# A nanobody on the helical face of RidA

The surface covered by this nanobody consisted of two helical stretches and a neighbouring loop, with leucine and valine side chains lying among charged ones. It belonged to an alphaproteobacterial RidA, a deaminase of the YjgF/YER057c/UK114 family that clears reactive enamine intermediates.

Target sequence: MSPRQSHSTDRSWEVACGYSRAVRVGPYAETALCSPCAPDGTVLHPGDVYRQTLVCLDIIRESLEAVGMTMADVVKTRIYVVDPQHWKDSGRAHGEVFADIRPALGWVYMSSFFAPGITVEVEATAYRAG

Starting nanobody: QVQLVESGGGPVEAGGSLRLSCAASGRTSRIFAMAWFRQAPGKEREFLSVLIRVIPSPSIADSVKGRFTMSRDPAKITVYLQMNGLKPEDTAVYYCAAVSGYDYEDAENPEDYADWGQGTQVTVSS

Here is the predicted structure of the unmutated complex.
Amino acid sequence: MSPRQSHSTDRSWEVACGYSRAVRVGPYAETALCSPCAPDGTVLHPGDVYRQTLVCLDIIRESLEAVGMTMADVVKTRIYVVDPQHWKDSGRAHGEVFADIRPALGWVYMSSFFAPGITVEVEATAYRAG
Amino acid sequence: QVQLVESGGGPVEAGGSLRLSCAASGRTSRIFAMAWFRQAPGKEREFLSVLIRVIPSPSIADSVKGRFTMSRDPAKITVYLQMNGLKPEDTAVYYCAAVSGYDYEDAENPEDYADWGQGTQVTVSS
């Protein structure tokens, strides 16, 4: 049986919009799209693509651990940016975190983020082959 | 609200080695980064190395690269500084420091670290 586990944080929009930070079903997990924000909504490191990517990846790490997985189980990441030049610093941060794991990666180029100062958001898919 | 305790300092002859330890306690789950600094008499604190928890490899200051390495206990919240090829100019008090939460701006700036140990003295003789 592949029970469903979910993890929520103290971020109020998770309740308001009816979603979890991470959901795991058996060997498979997805994280929500993670913004570089503190639980109270404060944008961290405004304008700093590299540090904002590290924040997003740390939220992903924590969320996967909450459902019994690790970053080593990540098979796909998606990095969302508005400015095409932001692939460089987001890619550098991603590369430092995933140097040995090397998941599949996609950049998605969007029109806007929900708040000024956000330069990047990240989500991940994980699978543990046992 | 993180307590840090350094150990492993002491006298050592030039060319020797020491391994420093820093044990963290308290609200350690909030630690985002742990770093080593040193302070020689009359000088400002000098950055040596940092481990950011989401990044598996440490960042090491150029001045000690090749001689010093930083690692962590796979089980936890203790970090180590392995110091090889020690020189008299390495004589200093060595400090462990931590950032909790996401206040990390500049790993080399001591003011970014909220929690500090009391330090351990390393004295390198000729």
């Amino acid at each position: 049986m592949s029970p469903r586990q979910s993890h929520s944080t103290d971020r109020s929009w998770e309740v308001a919009c009816g979603y979890s930070r991470a959901v795991r079903v058996g060997p498979y997990a997805e994280t929500a799209l993670c913004s570089p924000c503190a639980p109270d909504g404060t944008v961290l490191h405004p304008g700093d693509v590299y540090r904002q990517t590290l924040v997003c990846l740390d939220i992903i790490r924590e969320s996967l651990e909450a459902v019994g997985m690790t970053m080593a189980d990540v098979v796909k990441t998606r990095i969302y940016v508005v400015d095409p030049q932001h692939w460089k610093d987001s890619g550098r941060a991603h590369g430092e975190v995933f140097a040995d794991i090397r998941p599949a990666l996609g950049w998605v180029y969007m029109s806007s983020f929900f708040a000024p100062g956000i330069t990047v958001e990240v989500e991940a898919t994980a699978y543990r082959a046992g | 609200q993180v307590q840090l305790v350094e150990s492993g300092g002491g006298p050592v002859e030039a060319g020797g080695s020491l391994r420093l330890s820093c044990a963290a306690s308290g609200r350690t789950s909030r630690i985002f980064a742990m770093a080593w600094f040193r302070q020689a008499p009359g000088k400002e604190r000098e950055f040596l190395s940092v481990l950011i928890r989401v990044i598996p490899s440490p960042s090491i200051a150029d001045s000690v690269k090749g001689r010093f390495t930083m690692s962590r206990d796979p089980a936890k919240i203790t970090v180590y500084l392995q110091m090889n090829g020690l020189k008299p100019e390495d004589t200093a008090v060595y400090y462990c420091a931590a950032v909790s939460g996401y206040d990390y701006e500049d790993a080399e700036n001591p003011e970014d670290y909220a929690d500090w140990g009391q330090g351990t003295q390393v004295t390198v003789s000729s």

All complexes described here were computer models, and the binding outcomes were predictions drawn from them, not measurements. Residues were numbered sequentially along each chain, not by an antibody scheme.

All three of the binder's recognition loops reached the target. Phe32 of CDR1 rested on target Asp58, while residues 53 to 56 of CDR2 spanned the helical stretches. In CDR3, Tyr102 lay between the target's loop and the helix carrying Asp58, with Tyr104 and Glu105 nearby. Each mutant was compared with the baseline, meaning the best design so far.

## CDR2 and the two helical stretches

Incorporating I55V and P56R sharply reduced predicted affinity. The binder's new valine still touched target Leu54 and Glu96. Where Pro56 had rested on target Val97, the arginine formed a salt bridge with Asp100 and a main-chain hydrogen bond with Glu96. Elsewhere, binder Tyr102 lost its backbone hydrogen bond to target His45. This exchange of contacts did not readily explain so large a decline.

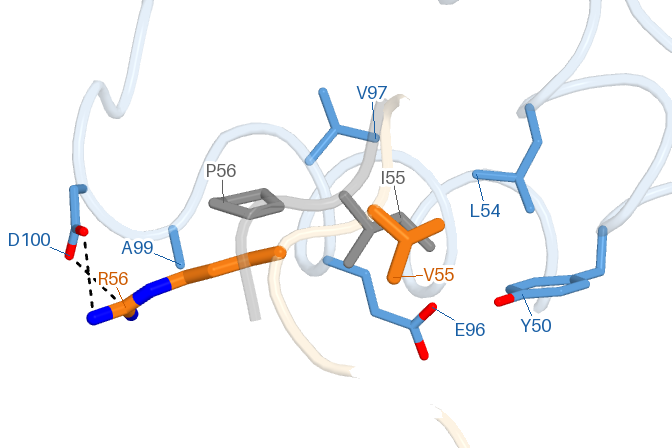
I55V and P56R near target Leu54, Glu96, Val97 and Asp100, with old side chains in gray, new ones in orange and target residues in blue. Each close-up shows one of several predicted models, with close polar atoms joined by dashes; some don't hold up in repeat predictions, and the text doesn't count them.

F32Y, P56R and D103Y together made predicted binding weaker. Binder Tyr32 touched target Val55 as well as Asp58, Arg56 paired with target Asp100, and Tyr103 reached target Ala38, whereas the aspartate had only grazed His45. Binder Arg53 switched its salt bridge from target Asp58 to Glu65, Ser29 gained a backbone hydrogen bond to target Arg61, and Tyr102 lost its bond to His45. The rearrangement may have cost more than the new contacts supplied.

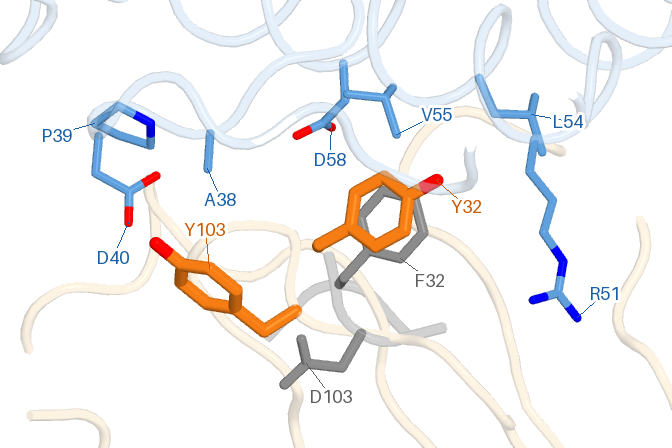
F32Y and D103Y with target Ala38, Val55 and Asp58.

With R53D and P56Y, the binder was expected to bind far less tightly, and it could not be placed reliably on the target. Binder Arg53 had paired with target Asp58 while lying against the like-charged Arg61. An aspartate there might have been repelled by Asp58, and a tyrosine might have crowded the proline's place on target Val97.

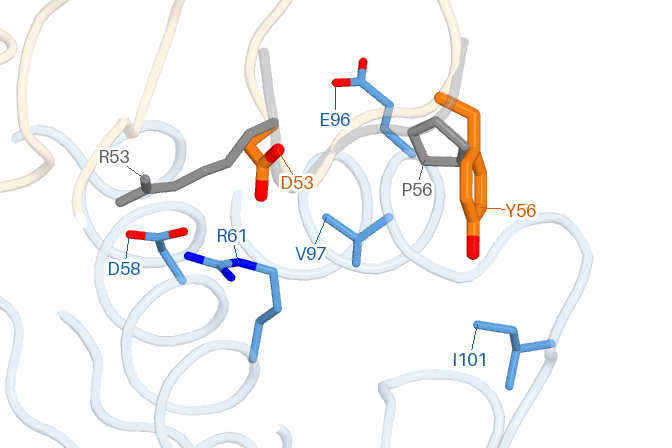
R53D and P56Y with target Asp58, Arg61, Glu96 and Val97.

I55L with E105D amounted to a large downgrade in modelled binding. Binder Leu55 kept the isoleucine's contacts and added target Val97, while binder Val54 gained target Leu54. The shorter Asp105 retained a backbone hydrogen bond to target Arg51 but no longer lay against His45. Either that loss or leucine's different branching could have mattered; extra hydrophobic contact did not ensure a better result.

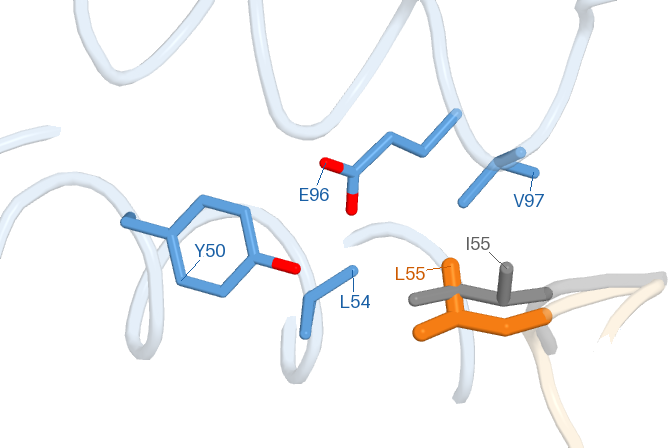
I55L among target Tyr50, Leu54, Glu96 and Val97.

## CDR3 and the surface around target Asp58

Against the baseline, still the starting nanobody, the mutant with Y102F and Y104S ranked far lower for predicted binding. Its placement was uncertain, leaving only the old contacts as a guide. Binder Tyr102 had lain against target Leu44, Val55 and Asp58 and hydrogen-bonded to that aspartate, which phenylalanine's ring could not do. Serine also removed the ring of Tyr104, a residue with a backbone hydrogen bond to target His45. The two effects could not be separated.

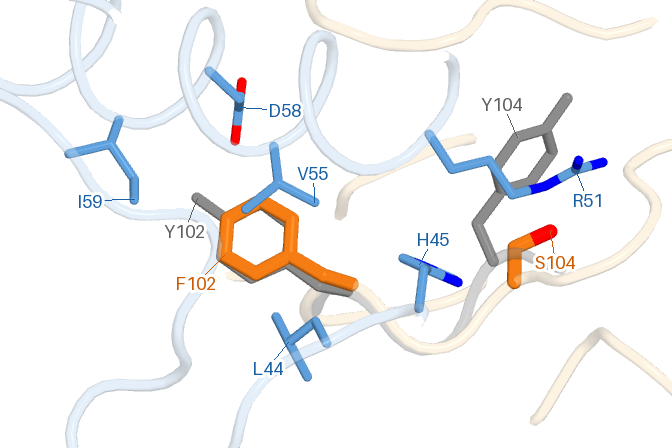
Y102F and Y104S with target Leu44, His45, Val55 and Asp58.

For V54G with D103R, the computed verdict was much worse than for the baseline, and no dependable binding geometry emerged. Binder Val54 had nestled against target Leu57, Asp58 and Val97, so glycine probably left a gap and loosened the loop. The accompanying change reversed the charge of a binder residue that had scarcely met target His45.

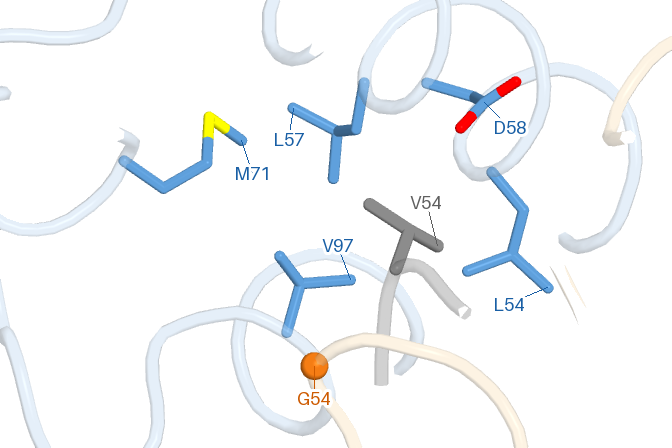
V54G with target Leu54, Leu57, Asp58 and Val97.

Introducing P56N, Y102M and D106Y lowered predicted affinity. The binder shifted, and Met102 touched target Ala38 in place of all the tyrosine's partners. Asn56 lost the proline's contact with target Val97, and Tyr106 found no stable partner where the aspartate had brushed target Arg51. Binder Arg53 again traded Asp58 for Glu65, while Ser29 bonded to target Arg61 and Phe32 reached target Leu54. Removing the tyrosine's ring and hydroxyl plausibly let the binder slide.

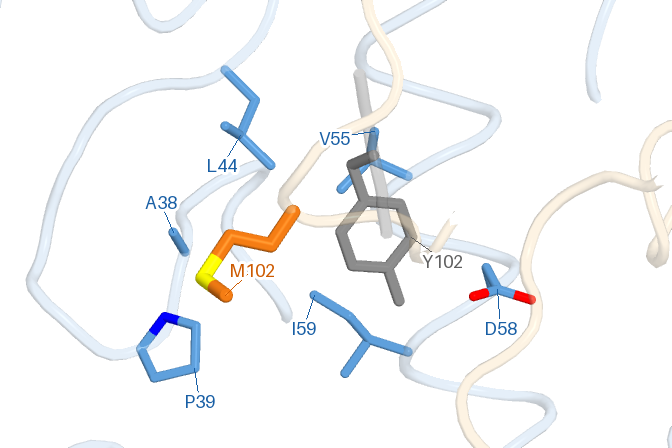
Y102M with target Ala38, Leu44, Val55 and Asp58.

F32Y and D103Y made predicted binding stronger, and this mutant became the baseline. Binder Tyr32 stayed on target Asp58, while Tyr103 settled against target Leu44, a nonpolar neighbour better suited to a ring than to a carboxylate. Binder Val54 and Tyr104 gained packing against target Leu54 and His45, respectively. Neither change could be credited alone. The same pair had fared worse with P56R added, which marked the arginine as unfavourable in that setting.

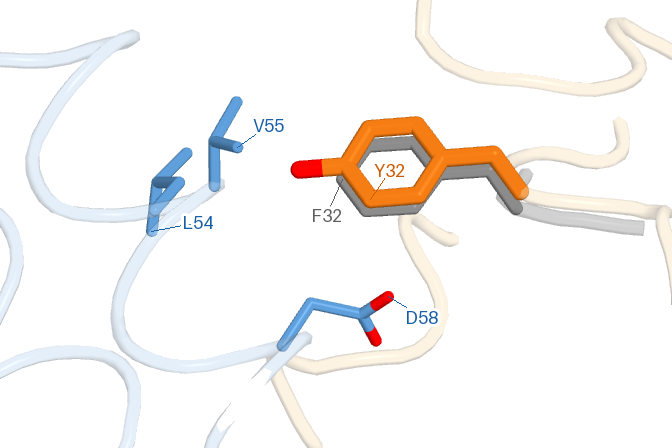
F32Y beside target Leu54, Val55 and Asp58.

## The hydrophobic patch and its acidic edge

With A33I, I55V and P56R, the binder was expected to bind more tightly, and all three changes joined the baseline. Binder Ile33, like the alanine before it, made no lasting target contact, and binder Val55 kept target Leu54 but gave up Glu96. Arg56 replaced the proline's contact on target Val97 with a salt bridge to Asp100 and a main-chain hydrogen bond to Glu96. Binder Tyr102 gained target Ile59 and kept its bond to His45, while Arg53 lost its packing against Asp58 but retained the salt bridge.

I55V and P56R had thus fared very differently in the starting nanobody and alongside Tyr32, Ile33 and Tyr103. Those residues perhaps positioned the loops so that the new ion pair could form without disturbing CDR3.

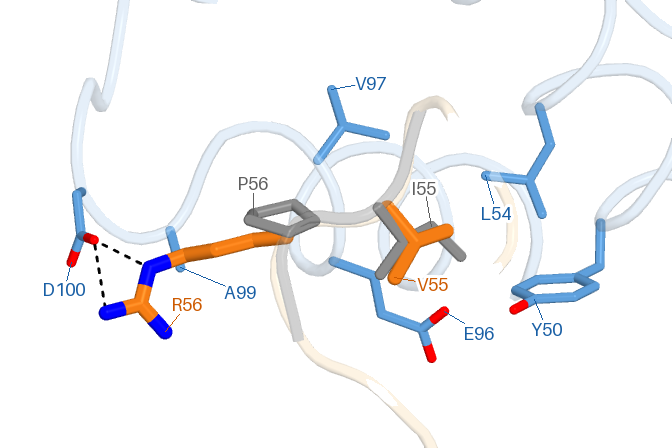
P56R and I55V with target Leu54, Glu96, Val97 and Asp100.

V54I with Y102L was a severe downgrade in predicted binding and gave no trustworthy complex. Binder Val54 had by then been surrounded by target Leu54, Leu57, Asp58, Arg61 and Val97, possibly leaving no room for another carbon. Leucine at binder position 102 stayed hydrophobic but offered neither a flat ring nor a hydroxyl for Asp58.

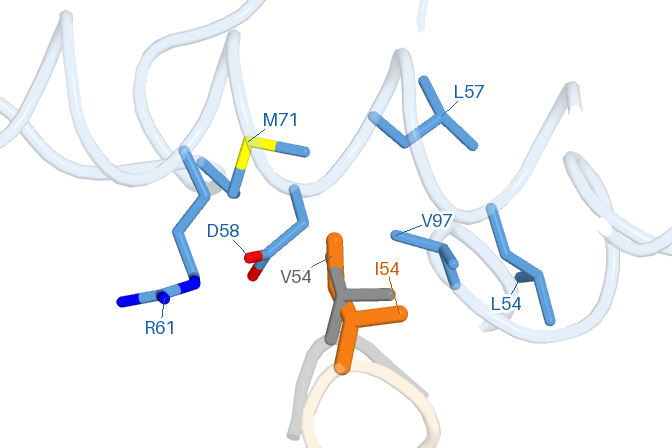
V54I among target Leu54, Leu57, Asp58, Arg61 and Val97.

## The rim at target Arg51

Set beside the baseline, the mutant with S100T and A107E ranked about equally for predicted binding and was not carried forward. Neither serine nor threonine at binder position 100 engaged the target consistently. Glu107 formed a salt bridge with target Arg51 where alanine had had no regular partner, but binder Glu105 lost its backbone hydrogen bond to that arginine. One polar contact may simply have offset the other.

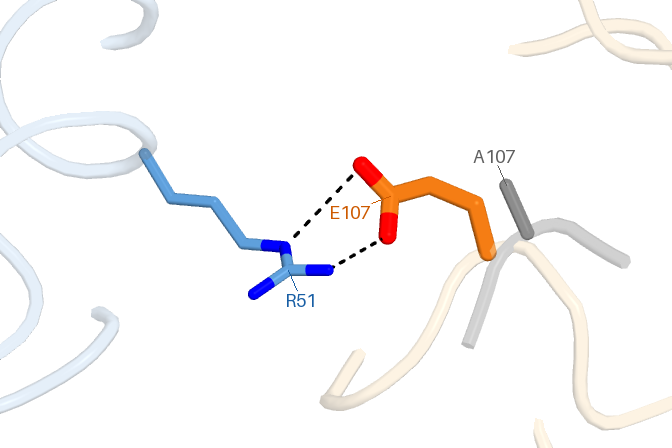
A107E beside target Arg51.

For S57K, E105D and A107E, the computed result was roughly equivalent, and the baseline stood. Binder position 57 remained without a settled contact, Glu107 again paired with target Arg51, and Asp105 only skimmed His45 and Arg51 in place of the glutamate's hydrogen bond. Binder Tyr103 gained target Ala38, while Tyr102 lost its bond to His45. That loss, seen earlier in poorer mutants, was therefore not always accompanied by a decline.

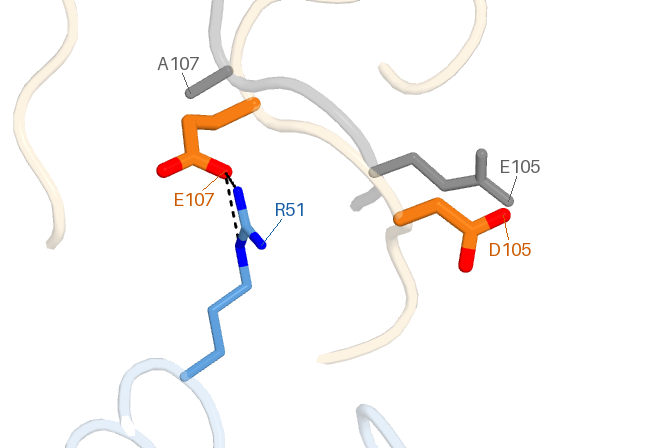
E105D and A107E beside target Arg51.

## Where the loops met on the Asp58 helix

Incorporating Y32L and I52L greatly reduced predicted affinity and left the binder's position in doubt. Binder Tyr32 had rested on target Asp58, whereas Ile52 had hardly reached target Leu54. Leucine may have been a poor substitute for the flat ring, or altered branching at position 52 may have reshaped CDR2.

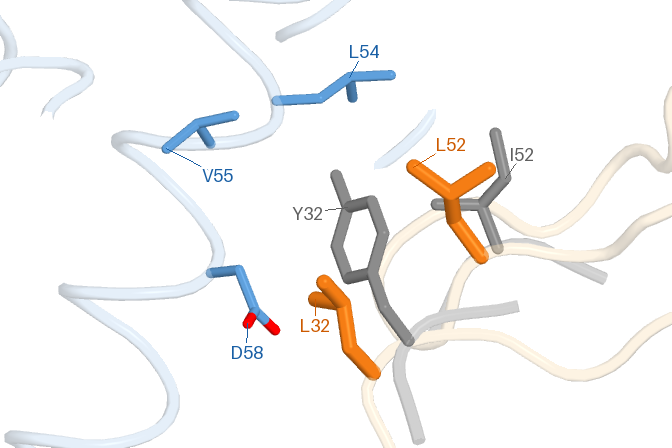
Y32L and I52L with target Leu54, Val55 and Asp58.

R53G, V55I and Y102S made modelled binding much weaker, with no convincing arrangement of the partners. Target Asp58 was deprived of both its salt-bridging arginine and its hydrogen-bonding tyrosine, and serine was probably too small to cover target Leu44, Val55 and Ile59. These losses seemed likelier causes than restoring the binder's isoleucine beside target Leu54.

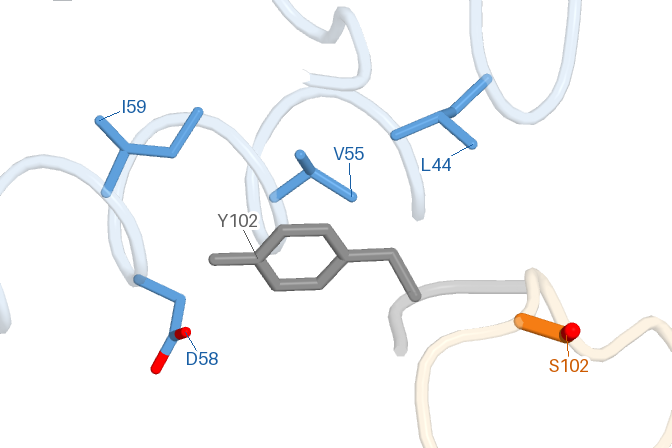
Y102S, with the mutant laid onto the baseline's pose, beside target Leu44, Val55, Asp58 and Ile59.

With Y32R, V54Y and Y103W, the binder was expected to hold far less tightly, and its modelled placement was again unreliable. Tyrosine was probably too bulky for the enclosed site of binder Val54. Arg32 offered a charge complementary to target Asp58 but removed the ring that had lain there. Binder Tyr103 had only a glancing contact with target His45 in this baseline, which gave little clue to tryptophan's effect.

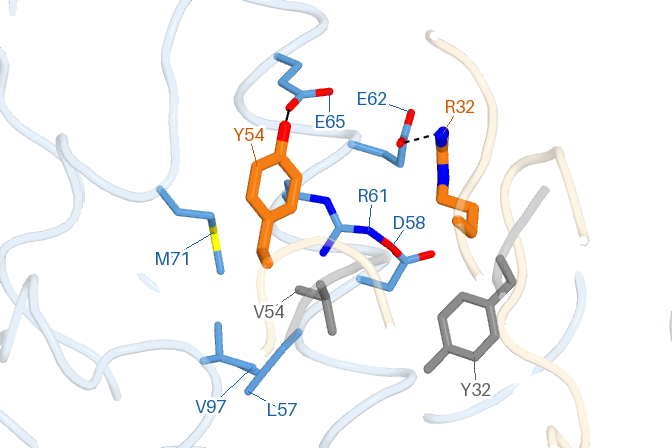
V54Y and Y32R with target Leu57, Asp58, Arg61, Glu62 and Val97.

## The interface as a whole

The best design overall carried F32Y, A33I, I55V, P56R and D103Y. It was predicted to bind better than the starting nanobody, and its interface was modelled with confidence.

Final nanobody: QVQLVESGGGPVEAGGSLRLSCAASGRTSRIYIMAWFRQAPGKEREFLSVLIRVVRSPSIADSVKGRFTMSRDPAKITVYLQMNGLKPEDTAVYYCAAVSGYYYEDAENPEDYADWGQGTQVTVSS

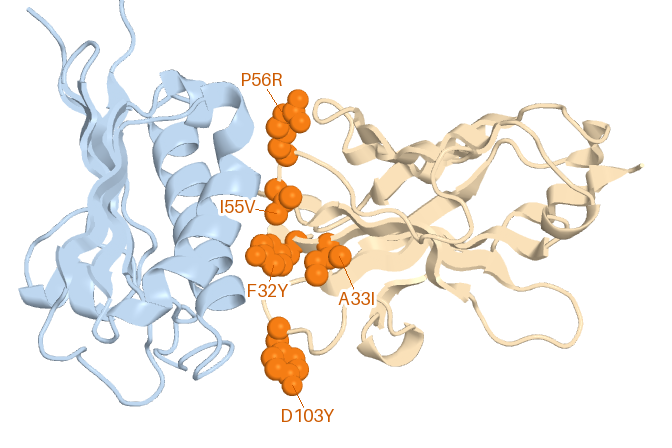
The whole final complex, with the target in pale blue, the binder in pale orange and side chains that differ from the start as orange spheres.

The predictions favoured a binder that surrounded target Asp58 with an aromatic ring at position 32, a salt bridge from Arg53 and a hydrogen bond from Tyr102, whose ring also covered nearby nonpolar residues. They favoured a compact valine at binder position 54, between the target's helical stretches, and tyrosine at 103 in company with Tyr32. An arginine at binder position 56, facing target Asp100, was favoured only when Ile33 and Val55 accompanied those two tyrosines. An added salt bridge to target Arg51 brought no net predicted gain.

The changes to avoid, judging from mutants that each carried several, were replacing binder Tyr102, removing or reversing the charge of Arg53, shrinking or enlarging Val54, and giving up the ring at position 32.